The target is a carrier domain-containing protein from Actinomycetes, or possibly one domain of it. Its site is a mostly helical surface where alanines lie among charged side chains, and the binder is a 118-residue nanobody.

Target sequence: MADDRQPWQLKIDKEAPSMTEPATAVPVPEPDDVLTGLRDALTDVLDADDLAKIDVGAVDARTPLLSLPVDSLALMELMTRIEDRFRVYIPEDRAYAFTTVGEVVDYVRDKAAAKAARKQG

Starting nanobody: EVKLVESGGGLVQPGGSLRLSCAASGFTLSGTLMGWYRQTPGKQRDLVADITRGDDISYGDSVKGRFTISRDNTKNTVYLQMNSLKPEDTAVYYCAAVRYEHGFIIYWGQGTQVTVSS

Backbone model:
């Protein structure tokens, strides 16, 4: 019987494609990678005066977005850079709904996971 | 041991409703992306709905407005409320859980048949 009740789940786990998986079958980016991408984007988007107001290296998942010197134009530029770097889509209304850096990190990782799940499924 | 157990499928008339459930054991679903997919013979598996750890919800175009995904973390269960069912909704519906804290692992349920027919 080719259909064991759990084997496709167990096969996926046991046959994890890590041995032959190509780089383009990229798993979800790690939280620190997304955070680094966000810090890089802040550095690119903010001018020197605004950058001097914050410690970009201290920005972490708990940092409130309202604590950053990011107006609505800068926010959209920031989100565009995140979209491009991680190949995800962030609708404008969703971008305005984020309250912390961590929410952005989680959203990016969740969308990457959904994309990967559609390709495997 | 990770396990997903689907229930709630069956035969229903057009215009009817069903509620699918997917109970998770062996992991806490609040830390995962949960989703419902469906497949008909000879076709690729289609996204029906998913819900992220942060409660961001997406629907497939053909079910938007008729289906509602929800999650009850206290019962470690995800639901799909299906209203205004049409014959084209006939398919096997699969629950999926995606864990990606370390690596990337997809767990699939065994599927539950939904048949919409007069």
């Amino acid at each position: 019987m080719a259909d064991d009740r759990q084997p496709w789940q167990l096969k996926i786990d046991k046959e994890a494609p890590s041995m032959t998986e190509p780089a383009t079958a990229v798993p979800v980016p790690e939280p620190d990678d997304v955070l680094t991408g966000l810090r890089d984007a802040l550095t690119d988007v903010l001018d020197a005066d605004d950058l001097a107001k914050i410690d970009v290296g201290a920005v972490d998942a708990r940092t409130p977005l309202l604590s950053l010197p990011v107006d609505s134009l800068a926010l959209m530029e920031l989100m565009t850079r995140i979209e491009d770097r991680f190949r995800v889509y962030i609708p404008e209304d969703r971008a305005y709904a984020f309250t912390t850096v961590g929410e952005v990190v989680d959203y990016v990782r969740d969308k990457a996971a959904a994309k990967a799940a559609r390709k495997q499924g | 041991e990770v396990k997903l157990v689907e229930s709630g499928g069956g035969l229903v008339q057009p215009g009817g409703s069903l509620r699918l459930s997917c109970a998770a054991s062996g992991f806490t679903l609040s830390g995962t992306l949960m989703g419902w997919y469906r497949q008909t013979p000879g076709k690729q598996r289609d996204l029906v709905a998913d819900i992220t750890r942060g409660d961001d919800i997406s629907y497939g175009d053909s079910v938007k407005g008729r289906f509602t995904i929800s999650r009850d973390n206290t019962k470690n269960t995800v639901y799909l409320q299906m209203n205004s069912l049409k014959p084209e909704d006939t398919a096997v519906y699969y629950c999926a859980a995606v864990r990606y804290e370390h690596g990337f692992i997809i767990y699939w349920g065994q599927g539950t048949q939904v048949t919409v027919s007069s």

Residues are numbered sequentially along each chain, not by an antibody scheme. The site centres on the target's helical stretch from Asp106 to Gln120, joined by helical Arg94 and loop residues Val28 and Gly121. Every structure and binding outcome here is a computed prediction, not a measurement. Each variant is made from, and compared with, the working design, meaning the best one so far.

## Histidine at 100

Is the p.Tyr100His variant worth pursuing for binding? No, it is predicted to bind worse. In CDR3, Tyr100 rests against target Arg109, Asp110 and Ala113, with a hydrogen bond to Asp110 and a backbone hydrogen bond to Arg109. With histidine, no reliable pose emerges, perhaps because the smaller, more polar ring covers this patch poorly.

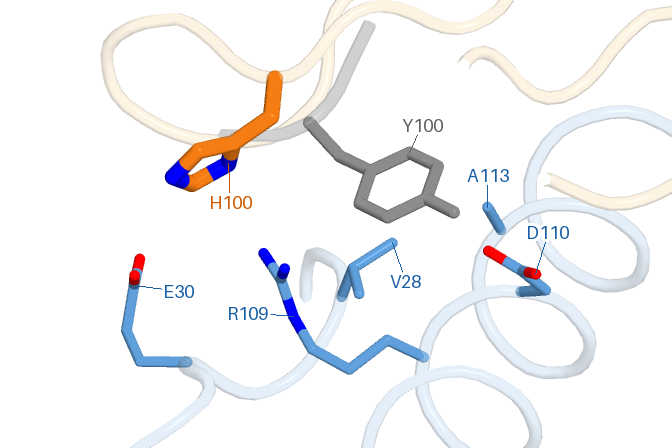
The p.Tyr100His edit on the earlier pose, with the old side chain gray, the new one orange, and target residues including Arg109, Asp110 and Ala113 blue. Here and below, any dashes link polar atoms that lie close in one sampled model; the text goes by what most predictions agree on, which may be fewer bonds.

## Asparagine at 50

Does p.Asp50Asn reduce how well the binder holds onto the target? Yes, the predicted hold is reduced. Asp50 in CDR2 forms a salt bridge with target Arg118. Asparagine has a similar shape but no charge, which may be why this variant cannot be placed on the target with confidence.

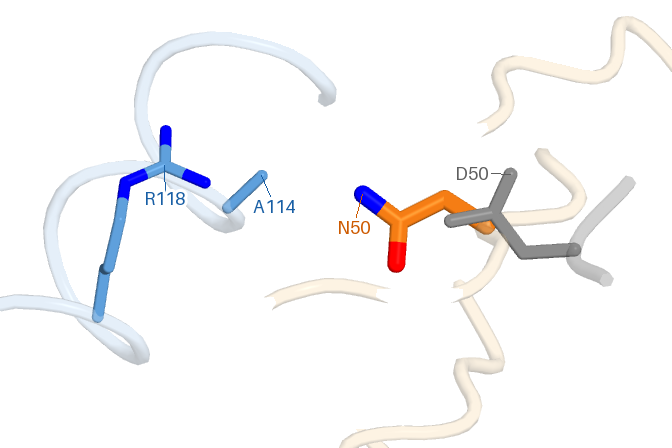
The p.Asp50Asn edit beside target Ala114 and Arg118.

## Leucine at 98

In which direction does p.Val98Leu shift affinity? Downward; predicted affinity drops. Val98 in CDR3 only grazes target Ala117, and the leucine variant finds no dependable pose. The longer side chain may not fit, but so faint a contact does not explain the result.

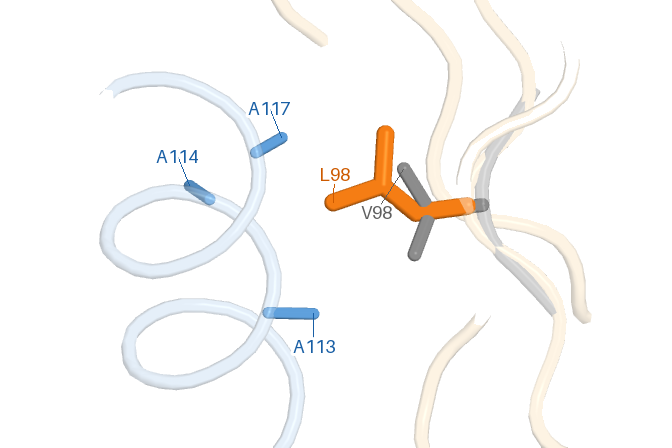
The p.Val98Leu edit on the earlier pose, with target Ala113, Ala114 and Ala117.

## Serine at 53, leucine at 105

Is p.Arg53Ser + p.Ile105Leu worth pursuing? No, it is expected to bind worse, and its placement is uncertain. Arg53 in CDR2 forms salt bridges with target Asp106 and Asp110, whereas Ile105 in CDR3 hardly reaches target Asp13. Losing the positive charge is a plausible cause, though this pair cannot separate the edits.

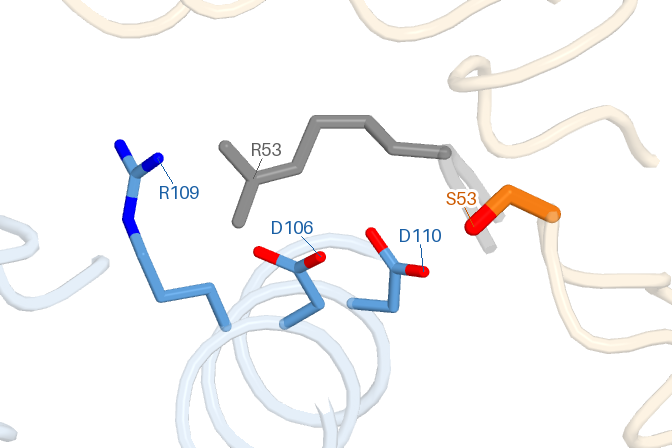
The p.Arg53Ser edit near target Asp106, Arg109 and Asp110.

## Glutamate at 50, arginine at 100

Does p.Asp50Glu + p.Tyr100Arg loosen the binder's hold? Yes, the computed hold weakens, with no trustworthy pose. Glutamate lengthens the acid that pairs with target Arg118, while arginine replaces an aromatic ring with a positive charge near target Arg109. Altered reach, charge repulsion or both could be responsible.

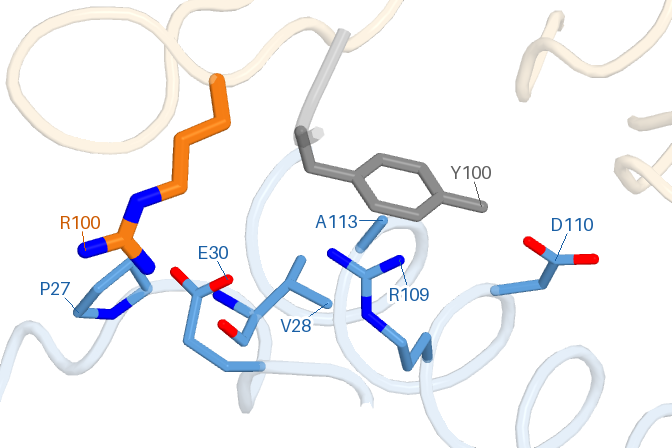
The p.Tyr100Arg edit on the earlier pose, with target Val28, Arg109, Asp110 and Ala113.

## Leucine at 104

Which way does p.Phe104Leu move affinity? Upward; predicted affinity rises, and this becomes the working design. Phe104 in CDR3 lies against target Val28, Ala113 and Ala116, of which leucine keeps only Ala116. The pose shifts, however, bringing binder Arg53 against target Asp106 and binder Val98 against target Ala117. The smaller side chain may let the rest of the interface settle more closely.

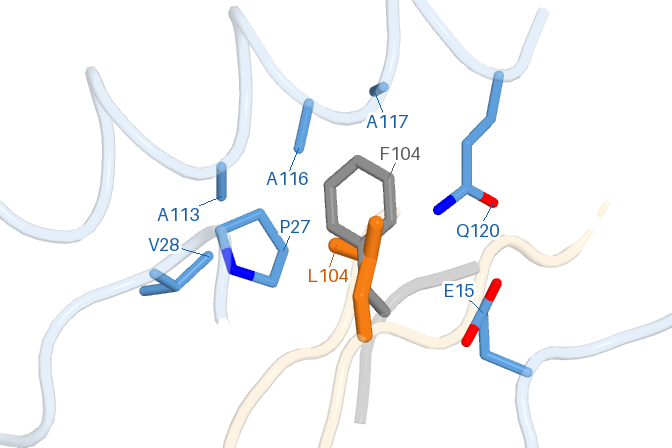
The p.Phe104Leu edit among target Val28, Ala113, Ala116 and Ala117.

## Tyrosine at 56

Is p.Asp56Tyr worth pursuing for binding? No, it is predicted to bind far worse. Asp56 in CDR2 nestles against target Arg94 and Tyr107 and forms a salt bridge with the arginine. Tyrosine removes the charge and adds bulk, either of which could explain why no convincing pose remains.

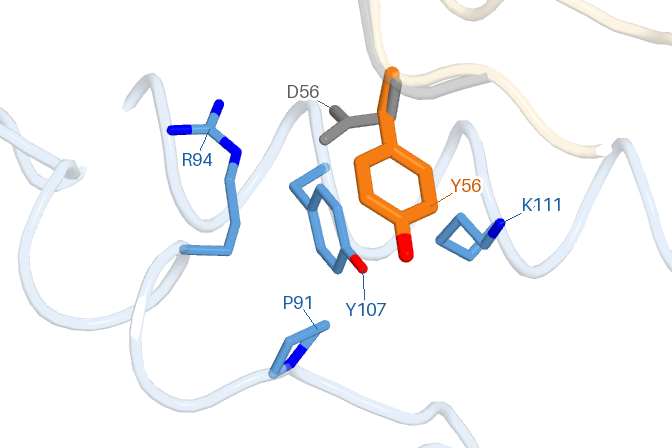
The p.Asp56Tyr edit with target Pro91, Arg94, Tyr107 and Lys111.

## Leucine at 100, glutamate at 102

Does p.Tyr100Leu + p.His102Glu weaken the hold on the target? No, the modelled hold becomes firmer, and both CDR3 edits carry forward. Leu100 still meets target Arg109 and Ala113, but gives up tyrosine's contact with target Val28 and its hydrogen bond to Asp110. Binder position 102 has no lasting target contact before or after.

Elsewhere, framework Tyr37 and Arg45 gain contact with target Arg118 and Gly121, respectively. Binder Leu104 trades target Ala116 for Ala113, and binder Val98 leaves target Ala117. The hydrogen bond appears dispensable, but neither edit can take the credit alone.

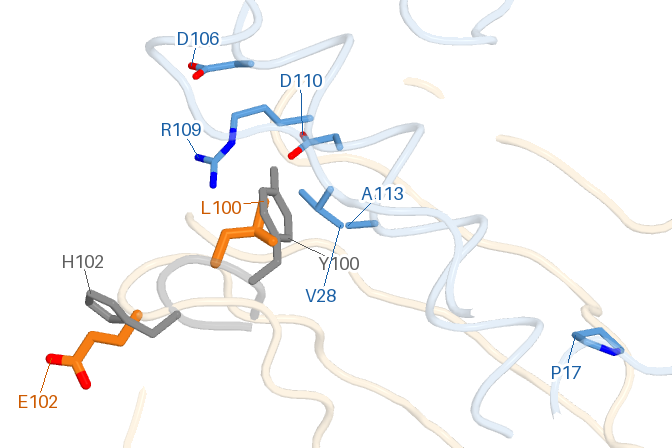
The p.Tyr100Leu + p.His102Glu edits with target Val28, Arg109, Asp110 and Ala113.

## Phenylalanine at 104

In which direction does p.Leu104Phe shift affinity? Neither; predicted affinity is about the same, so leucine stays. In the working design, Leu104 touches target Val28 and Ala113. Phenylalanine keeps both and adds target Ala116 as the pose shifts. The extra contact brings no clear benefit, and leucine's earlier advantage seems to depend on the surrounding CDR3 sequence.

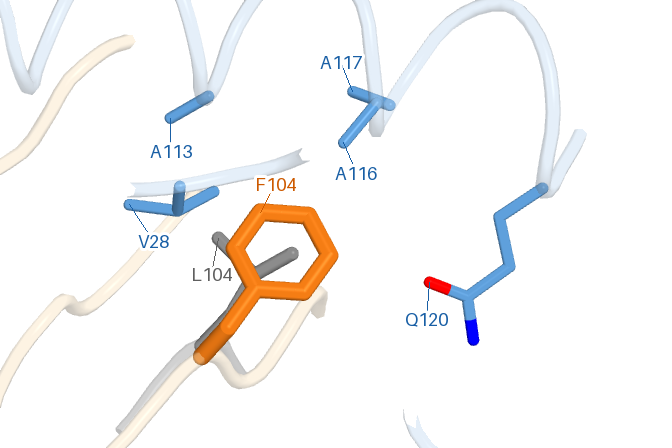
The p.Leu104Phe edit beside target Val28, Ala113 and Ala116.

## Histidine at 102, leucine at 106

Is p.Glu102His + p.Ile106Leu worth taking further? No, computed binding is worse. Binder position 102 still makes no stable contact, and Leu106 in CDR3 meets target Ala117 and Gln120 just as isoleucine does. The pose shifts, but the contacts reveal neither the cause nor the edit responsible.

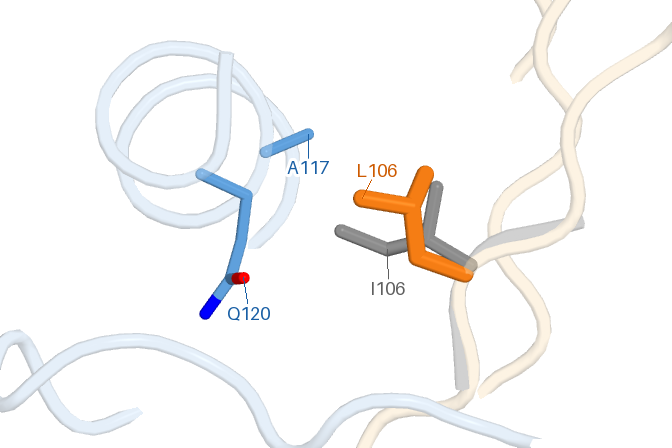
The p.Ile106Leu edit near target Ala117 and Gln120, with the old binder laid onto the new pose.

## Glutamate at 50

Does p.Asp50Glu alone reduce the binder's hold? Yes, the predicted hold is reduced. In the working design, Asp50 merely brushes target Ala114. The longer glutamate forms salt bridges with target Lys111 and Arg118, and the pose shifts. Reaching these partners may cost more in overall fit than the charge pairs return.

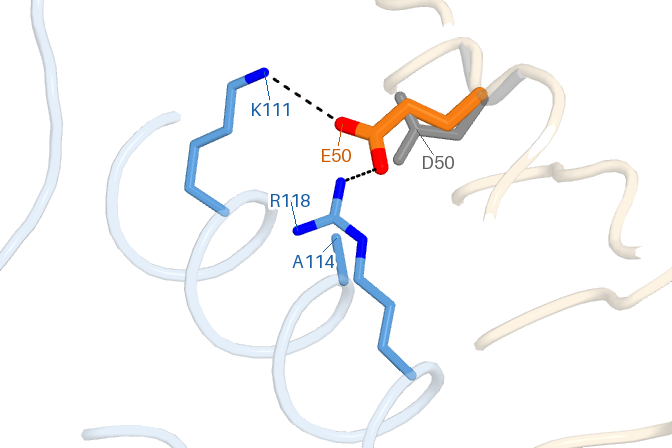
The p.Asp50Glu edit near target Lys111, Ala114 and Arg118, with the old binder laid onto the new pose.

## Serine at 53

Which way does p.Arg53Ser move affinity on its own? Downward; affinity is expected to drop. Binder Arg53 lies against target Asp106 and Asp110 and forms salt bridges with them, despite the like charge of target Arg109 nearby. In a shifted pose, serine keeps the backbone hydrogen bond to Asp110 and adds a hydrogen bond of its own. A short, neutral side chain apparently cannot replace arginine's reach and charge.

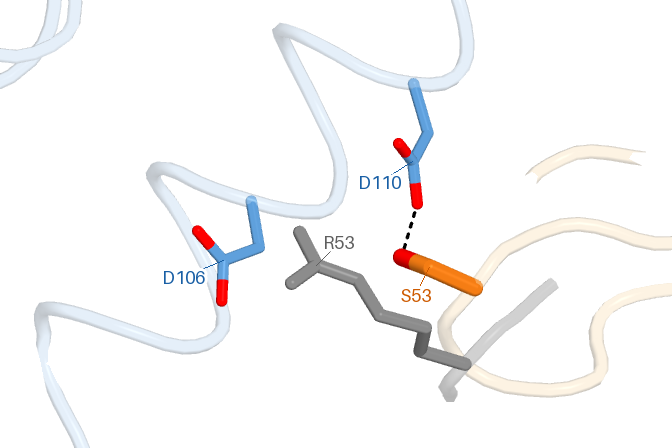
The p.Arg53Ser edit with target Asp106 and Asp110.

## Tyrosine at 56, glutamate at 58

Is p.Asp56Tyr + p.Ser58Glu worth pursuing? No, it is predicted to bind worse. The pose shifts, and binder Tyr56 stays against target Arg94 and Tyr107 but lacks the salt bridge. Further along CDR2, Glu58 replaces serine's hydrogen bond to target Lys111 with a salt bridge. Both Tyr56 variants fare poorly, suggesting that the pairing with Arg94 matters, while the effect of Glu58 alone remains unknown.

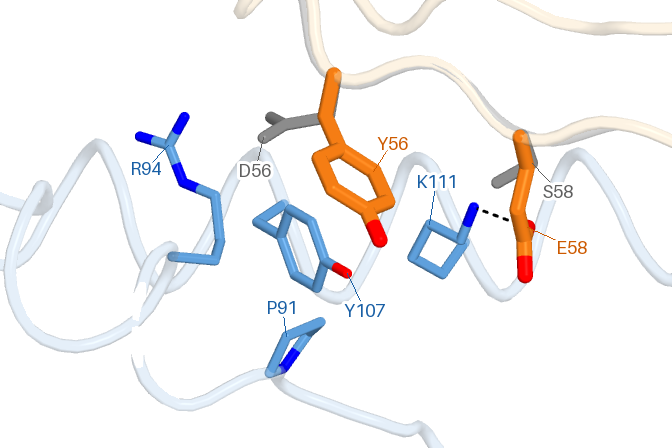
The p.Asp56Tyr + p.Ser58Glu edits near target Arg94, Tyr107 and Lys111, with the old binder laid onto the new pose.

## Glutamate at 54

Does p.Gly54Glu loosen the hold? Yes, the modelled hold weakens. Gly54 in CDR2 only skims target Arg94 and Asp110, whereas glutamate puts a negative charge near target Asp106. Binder Arg53 loses its close packing with that aspartate, although binder Asp50 regains its salt bridge to target Arg118. Repulsion between the acids is a likely explanation.

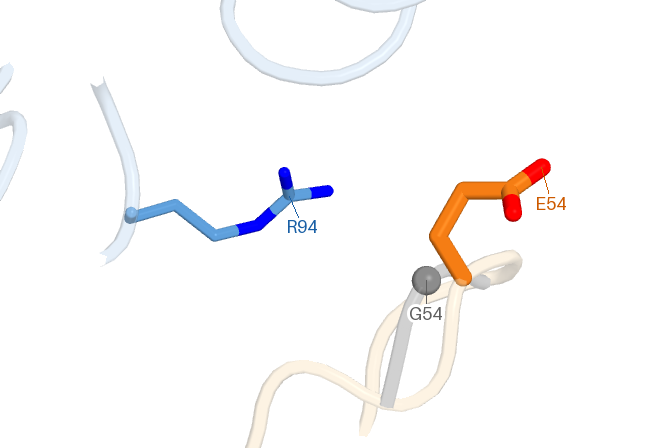
The p.Gly54Glu edit with target Arg94.

## Phenylalanine at 100

In which direction does p.Leu100Phe shift affinity? Upward; predicted affinity rises, and Phe100 joins the working design. It keeps leucine's contacts with target Arg109 and Ala113 and extends onto Asp110. The pose shifts, and binder Leu104 loses target Ala113. A broad nonpolar ring probably suits the surface formed by the alanine and the carbon portions of its charged neighbours.

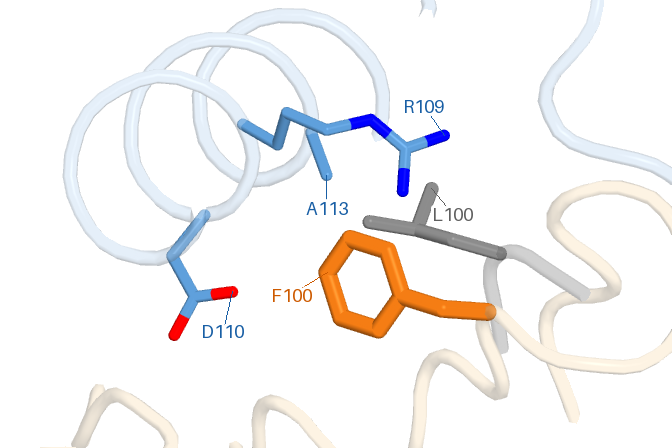
The p.Leu100Phe edit near target Arg109, Asp110 and Ala113, with the old binder laid onto the new pose.

## Valine at 52, leucine at 105

Is p.Thr52Val + p.Ile105Leu worth pursuing for binding? No, it is predicted to bind far worse, with no reliable pose. Thr52 in CDR2 sits against target Asp110, and valine swaps its hydroxyl for a methyl group, which may suit an acidic neighbour poorly. Binder Ile105 has no persistent target contact but could help shape CDR3, so the blame cannot be assigned.

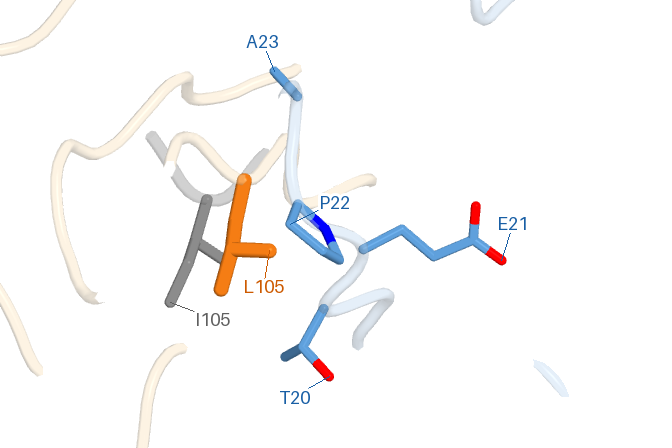
The p.Ile105Leu edit on the earlier pose, with target Thr20, Glu21, Pro22 and Ala23.

## Tyrosine at 100

Does p.Phe100Tyr reduce how well the binder holds on? Yes, the predicted hold is greatly reduced. Tyrosine keeps the contacts with target Arg109, Asp110 and Ala113, adding contact with target Val28 and a hydrogen bond to Asp110. The pose shifts, and binder Leu104 moves from target Val28 to Ala116. Accommodating the hydroxyl may disturb the loop's fit or cost it favorable contact with water, though the contacts alone do not explain so large a drop.

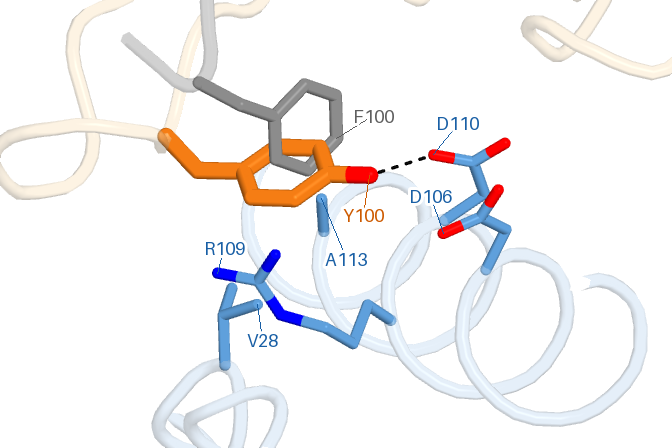
The p.Phe100Tyr edit near target Val28, Arg109, Asp110 and Ala113, with the old binder laid onto the new pose.

## The resulting design

The best design overall is the Phe100 variant, which differs from the start by p.Tyr100Phe + p.His102Glu + p.Phe104Leu. It is predicted to bind far better than the starting nanobody, with moderate confidence in its modelled interface.

Final nanobody: EVKLVESGGGLVQPGGSLRLSCAASGFTLSGTLMGWYRQTPGKQRDLVADITRGDDISYGDSVKGRFTISRDNTKNTVYLQMNSLKPEDTAVYYCAAVRFEEGLIIYWGQGTQVTVSS

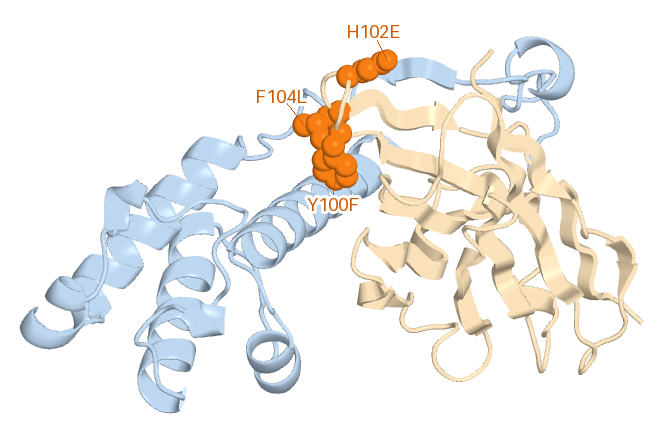
The whole final complex, with the target pale blue, the binder pale orange, and side chains that differ from the start as orange spheres.

## What this target wants from a binder

In CDR2, the predictions favor matched charges: Arg53 against target Asp106 and Asp110, and Asp56 against target Arg94. Small polar residues accompany them, with Thr52 on target Asp110 and Ser58 hydrogen-bonded to target Lys111, though neither is tested alone. At binder position 50, aspartate outranks asparagine and glutamate, even though its salt bridge is absent from the final model.

In CDR3, they favor a nonpolar side chain at 100, preferably phenylalanine, over target Arg109, Asp110 and Ala113. Binder Leu104 covers target Val28, with phenylalanine offering no advantage, and binder Ile106 covers target Ala117. Binder Glu102 is retained without a demonstrated role of its own. Around this core, CDR1 Leu33 meets target Ala113 and Ala114, framework Tyr37 and Leu47 meet target Arg118, and framework Arg45 meets target Gly121.

The predictions argue against removing the binder's charges at 53 or 56, placing glutamate at 54, lengthening the side chains at 50 or 98, or putting a polar group at 100. They also caution against judging an edit by a new salt bridge or hydrogen bond, since several variants gain one and still lose predicted affinity.